The binder covers a surface of a CDI immunity protein domain-containing protein from Pseudomonadota where helices, strands and loops present many acidic side chains, a few basic and hydrophobic ones, and stretches of accessible backbone. The binder is a helical minibinder of 92 residues. All structures and binding outcomes described here are computational predictions, not measurements.

Target sequence: MDFAITLENRLFPVQAFFNAMPARSFLEALKNVAKGIGAGFNDAVCEFPDELDEDEEKFTGVKFYIFNEELIVSNADFVMHLKDVCRLYTQTNPDDSARVKQALDDVISKLDVKQRA

Starting binder, which is the initial lead: SEREELAELMIKYVEMAIEVISDEELKEELAEILERLKEKLENGEYEIEVLRAIFREVQNVAQESDEVQKFFSENEEFRRVWRRVRKLLRNQ

Computed backbone of the complex, before any changes:
Amino acid sequence: MDFAITLENRLFPVQAFFNAMPARSFLEALKNVAKGIGAGFNDAVCEFPDELDEDEEKFTGVKFYIFNEELIVSNADFVMHLKDVCRLYTQTNPDDSARVKQALDDVISKLDVKQRA
Amino acid sequence: SEREELAELMIKYVEMAIEVISDEELKEELAEILERLKEKLENGEYEIEVLRAIFREVQNVAQESDEVQKFFSENEEFRRVWRRVRKLLRNQ
Repeated sequence: MDFAITLENRLFPVQAFFNAMPARSFLEALKNVAKGIGAGFNDAVCEFPDELDEDEEKFTGVKFYIFNEELIVSNADFVMHLKDVCRLYTQTNPDDSARVKQALDDVISKLDVKQRA
Repeated sequence: SEREELAELMIKYVEMAIEVISDEELKEELAEILERLKEKLENGEYEIEVLRAIFREVQNVAQESDEVQKFFSENEEFRRVWRRVRKLLRNQ
């Protein structure tokens, strides 16, 4: 796994998702997140409210699941984790720095996450 | 049954993915997986751990294709099939 993040135990579905993501998938996954489109790697899934069918239970935030283990994090917490993964990706893929920054900015705008002044 | 629906949706996912791939080697890899999956459906062999392993294998092959990645981004039906497969794999 190209991303080696470690999170609190209760955040395992978030950790599992990002650590299962291959580096070659990162930019396309990030662009899809900016459109509210999730992804899955191995058994770990990231899901957005934009993807729900009419008969599905609604949620606010970002859902992560692996098997029967599920967690919903706020948009702000999701962006916080995503920034860490973007930093790690850019360290090993510096030529992508501008594309990552643009896609991250698009995600922040999509999720309406306030940034520090 | 949910397992039978799961196997049928996995078949549909692989068929849709094969349709957009131009790389003959990736097509052949997915076609071989597709044949194994169809055989399991015919034989009623739907163990959840087997289906999970097959879907991981499908994803590893399909995610090598830029054409499949683009199709996933652009085609809502393809994403709906994928999401339903993921949900059924989860609920076992």

The first design carries R83V in binder helix 5. R83 forms salt bridges with target E47 and E56, lies against E51 and hydrogen-bonds to its backbone. Modelled in complex with the target, the variant is seemingly a much weaker binder. No reliable binding pose emerges, plausibly because a short, uncharged valine cannot anchor the helix to this acidic patch.

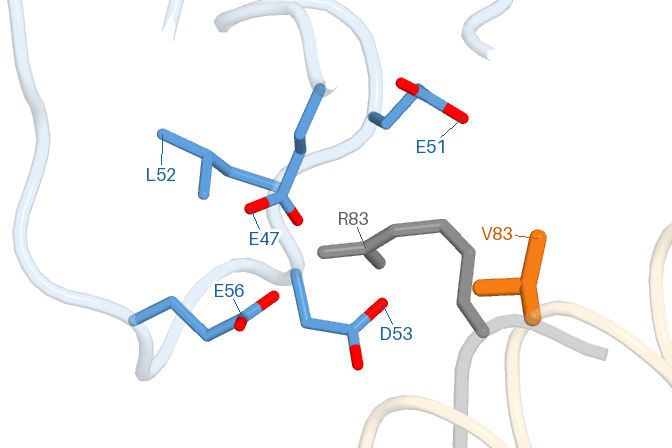
R83V near target E47, E51 and E56, with the old side chain gray, the new one orange and target residues blue. Throughout, dashed lines are the polar contacts of just the one model drawn; the discussion ignores those that don't recur across predictions.

W82F changes the neighboring tryptophan, which rests on target strand residues A39 and G40. For this variant, predicted binding deteriorates. Phenylalanine keeps only the G40 contact, and binder Q63 loses its hydrogen bond to the G40 backbone. The broader indole probably covers these small residues better.

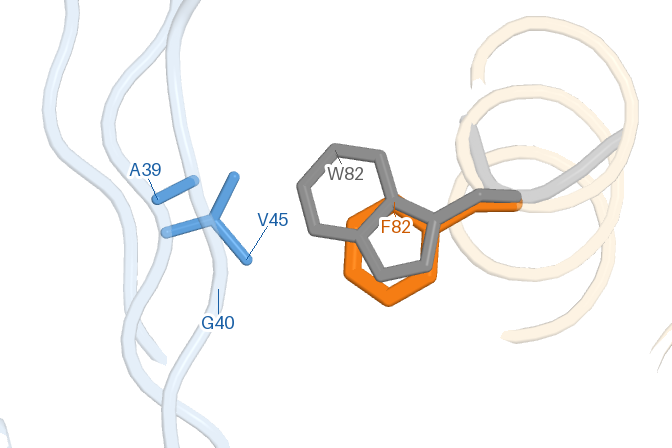
W82F beside target A39, G40 and V45.

R90L, near the end of helix 5, replaces an arginine that contacts target Y65, F67 and E70, hydrogen-bonds to the F67 backbone and forms a salt bridge with E70. Introduced into this binder, it is a predicted setback for binding. Leucine retains only Y65, suggesting that hydrophobic contact cannot replace the polar interactions.

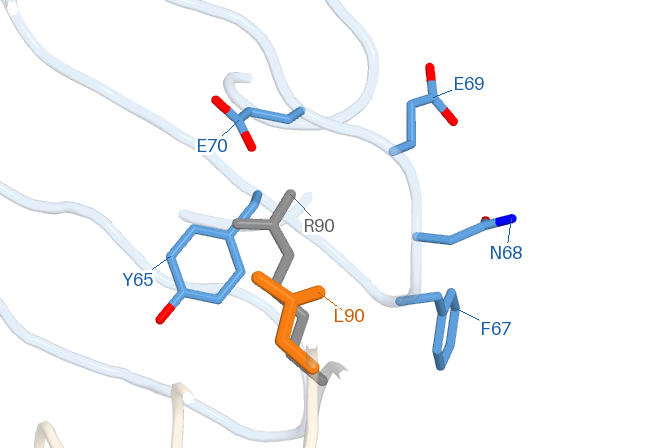
R90L beside target Y65, F67 and E70.

R90K puts lysine in place of the same arginine, facing target Y65, F67 and E70. The model marks it as a winner for binding. Lysine keeps the Y65 contact and the E70 salt bridge but gives up F67. The retained charge may explain why it fares better than leucine, although the contacts do not explain its advantage over arginine. R90K becomes the current lead.

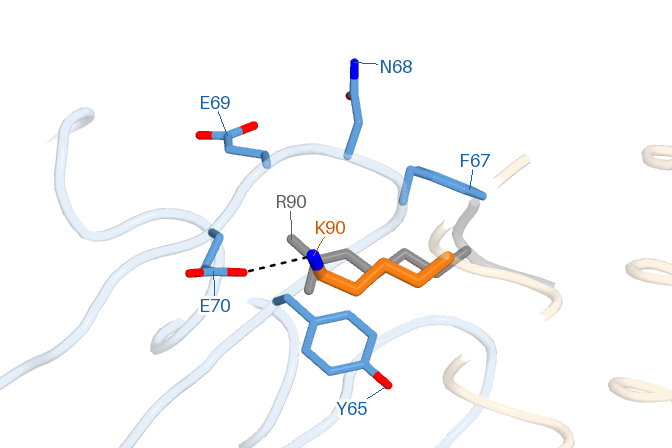
R90K beside target Y65, F67 and E70.

On this background, R83I replaces the arginine that engages target E47, E51 and E56. According to the prediction, it makes the binder much worse at holding the target. Isoleucine only grazes E51, and both salt bridges disappear. A hydrocarbon side chain appears to offer these carboxylates little.

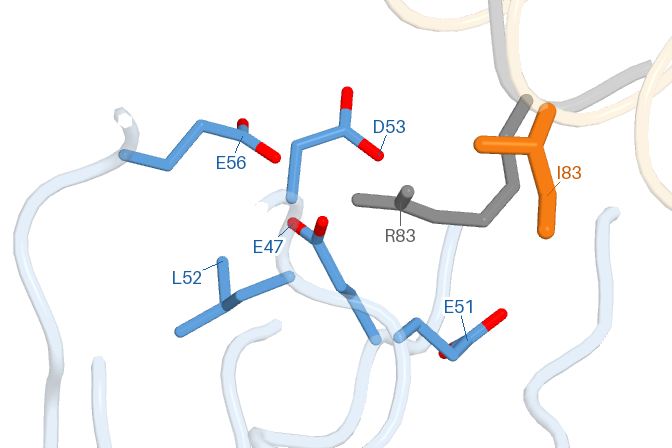
R83I near target E47, E51 and E56.

S73D alters a serine in binder helix 4 that hydrogen-bonds to target N32. With it, the binder is expected to hold the target far less firmly. Aspartate preserves that bond but sits close to target E28, so repulsion between the two acids is a likely cause.

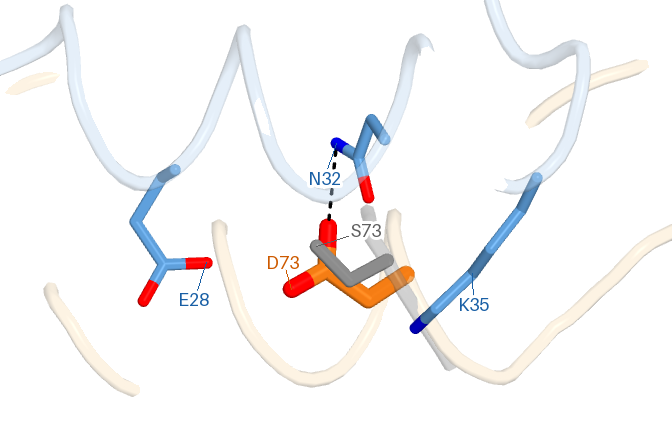
S73D near target E28, N32 and K35.

R83A reduces to a methyl group the side chain that reaches target E47, E51 and E56. In the modelled complex, this variant appears to bind much more weakly. Alanine makes no persistent target contact. Since it is unbranched, the losses with valine and isoleucine probably reflect the missing arginine more than their branched shapes.

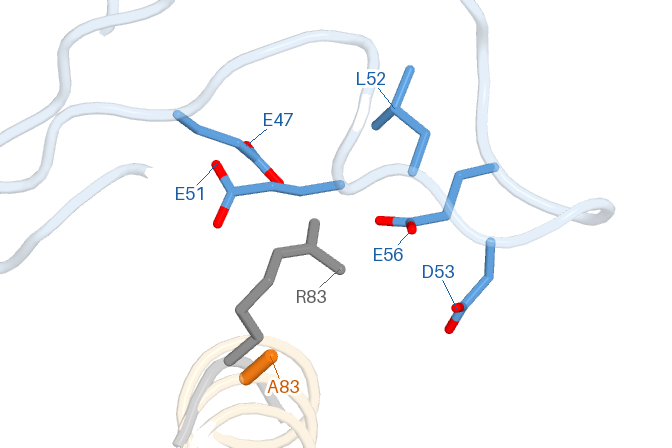
R83A near target E47, E51 and E56.

W82K exchanges the ring covering target A39 and G40 for a flexible, charged chain. Computed binding deteriorates sharply. Lysine scarcely reaches G40, and binder R52, R56 and Q63 in helix 3 each lose an interaction. Together with W82F, this suggests that a broad, flat side chain here helps seat the wider interface.

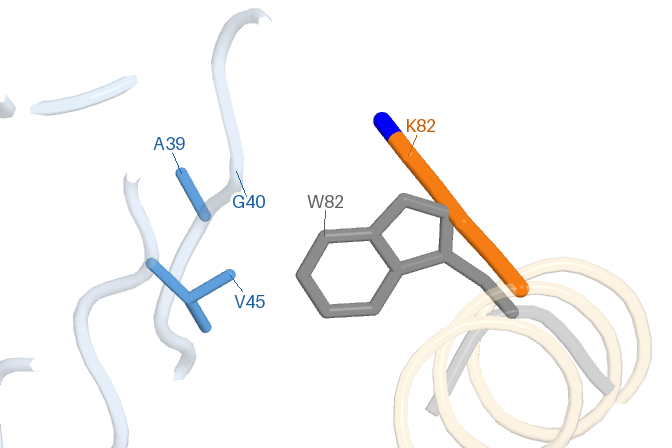
W82K beside target A39, G40 and V45.

Q69I, in binder helix 4, replaces a glutamine that only brushes target R24, S25 and E28. In this binder, the mutation is a predicted improvement for binding. Isoleucine settles against R24 and E28, presumably along their aliphatic portions. Target R24 also gains a salt bridge with binder D66 and a hydrogen bond to the backbone of binder E64, while binder S73 comes to rest against target E28. This closer fit seems to outweigh a lost hydrogen bond between binder R86 and target G40. Q69I+R90K becomes the current lead.

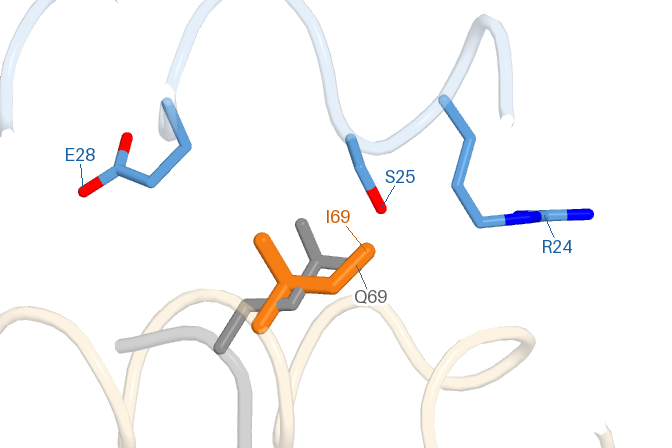
Q69I beside target R24, S25 and E28.

F72Y adds a hydroxyl to a helix 4 ring in marginal contact with target N32, I37 and G38. The model rates it as about neutral for binding. Tyrosine leans on I37 and hydrogen-bonds to the G38 backbone, but binder R86 loses contact with target G40. The gains may be offset by this loss or by the cost of desolvating the hydroxyl, and the mutation is not kept.

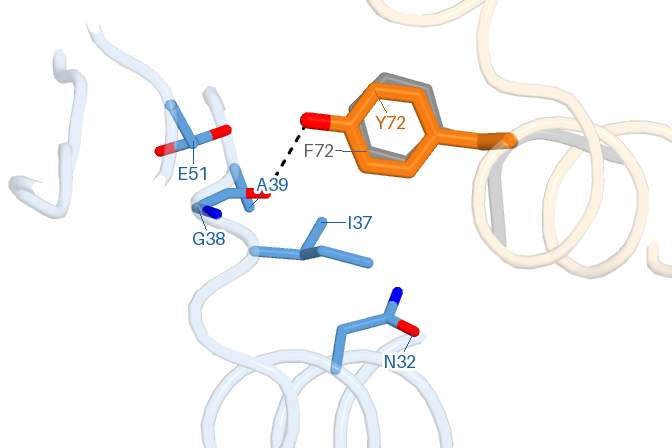
F72Y near target N32, I37 and G38.

R83Y substitutes an aromatic residue for the arginine that touches target E51 and pairs with E47 and E56. The prediction is that the binder becomes far worse at holding the target. Tyrosine contacts and hydrogen-bonds to E51 but forms neither salt bridge, and binder D66 and I69 lose their interactions with target R24. Size and hydrogen bonding apparently cannot stand in for positive charge here.

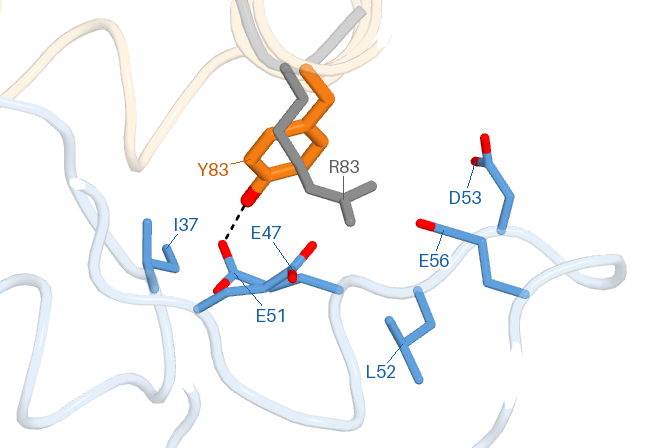
R83Y near target E47, E51 and E56.

N60Q lengthens a helix 3 amide that barely reaches target N42. With it, the binder is expected to hold the target about as firmly as before. Glutamine gains a hydrogen bond to N42, which may be worth little more than the bonds to water it replaces. The current lead is unchanged.

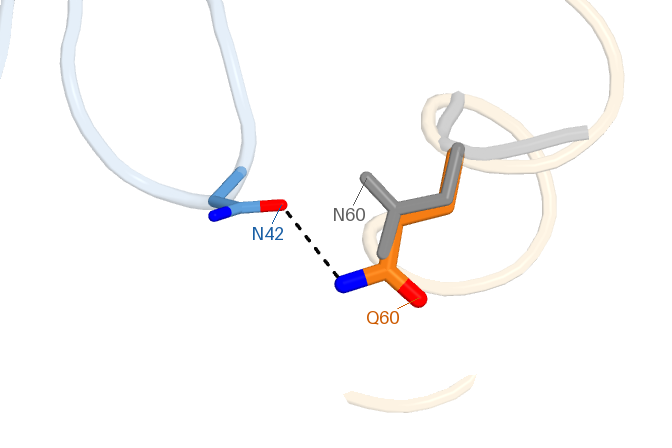
N60Q beside target N42.

S73D is next made in the Q69I+R90K background, where the serine hydrogen-bonds to target E28 and N32 and lies against E28. Modelled with the target, the variant is seemingly a far weaker binder. Aspartate touches N32 and gains a salt bridge with target K35, but again approaches E28. The new ion pair apparently cannot compensate for repulsion and lost hydrogen bonds.

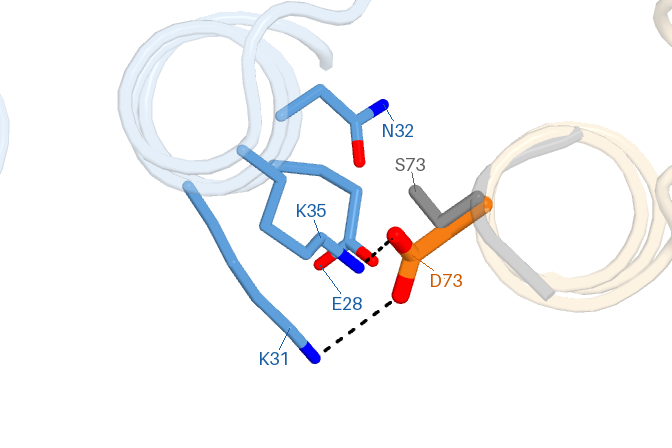
S73D near target E28, K31, N32 and K35.

S73E places a longer acid at the serine bonded to target E28 and N32. For this variant, predicted binding falls steeply. Glutamate touches N32 yet remains near E28, and binder E64 and I69 lose their contacts with target R24. The extra length does not seem to relieve the charge conflict.

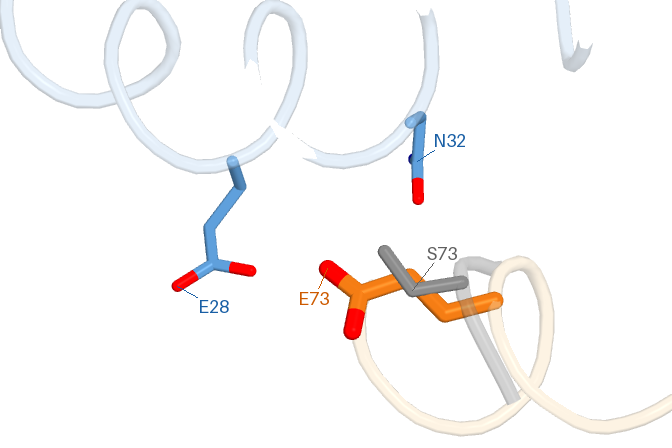
S73E near target E28 and N32.

E67D shortens an acid in binder helix 4 that has no lasting target contact. Introduced into the current lead, it is computed to be a roughly neutral change for binding. Aspartate likewise stays clear of the target, which probably explains the indifference. It is not carried forward.

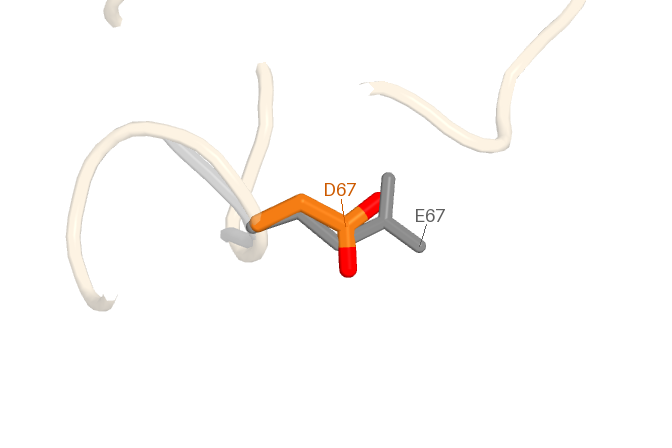
E67D, with no target residue close enough to be drawn.

K90Y replaces the lysine that touches target Y65 and pairs with E70, while lying near the like charge of target K63. The model marks it as a loser for binding, by a wide margin. Tyrosine instead contacts target F67 and hydrogen-bonds to D43, and binder R52 loses its hold on F67. As with leucine, loss of the E70 salt bridge is a likely contributor.

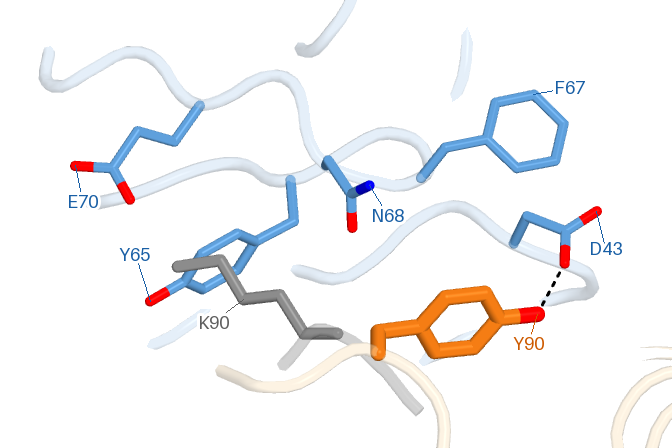
K90Y near target D43, Y65, F67 and E70.

R79I changes a helix 5 arginine that rests against target loop residue I37. According to the prediction, it leaves the binder much worse at holding the target. Isoleucine still contacts I37, and although binder S73 no longer presses against target E28, new polar interactions appear elsewhere. The contacts do not explain so large a loss; reduced positive charge near an acidic surface is one possibility.

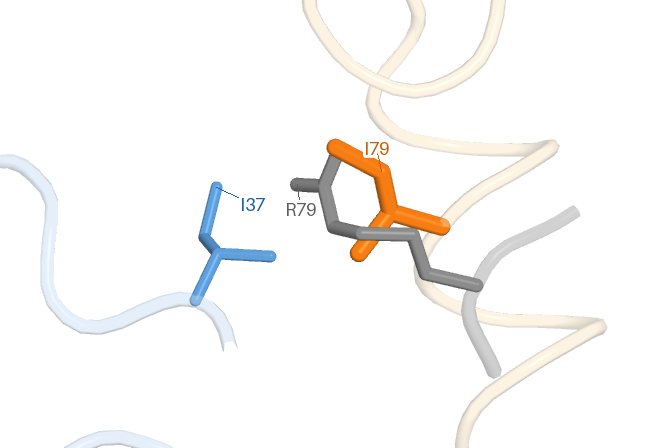
R79I beside target I37.

The best design overall is Q69I+R90K, which has a confidently modelled interface and is predicted to bind better than the starting binder.

Final sequence: SEREELAELMIKYVEMAIEVISDEELKEELAEILERLKEKLENGEYEIEVLRAIFREVQNVAQESDEVIKFFSENEEFRRVWRRVRKLLKNQ

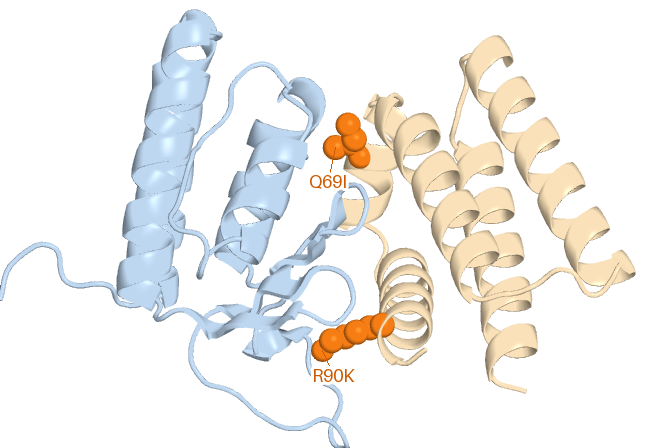
The whole final complex, with the target pale blue, the binder pale orange and the Q69I and R90K side chains as orange spheres.

The predictions favor a binder that presents long, positively charged side chains from helix 5 to the target's acids. Binder R83, paired with target E47 and E56, tolerates none of the four uncharged replacements tried. Position 90 favors a cation for target E70, with lysine ahead of arginine, and position 79 prefers arginine to isoleucine. Close packing matters too: tryptophan at 82 covers target A39 and G40, and isoleucine at 69 fits against target R24 and E28. Binder R52, R56, Q63, E64, D66, R86 and K87 supply further contacts, but their preferences are untested. Position 73 favors the small, neutral serine, which hydrogen-bonds to target E28 and N32. Added hydrogen bonds at 60 and 72 bring no clear predicted gain. The changes to avoid are an acid at 73, a smaller side chain at 82, and loss of positive charge at 79, 83 or 90.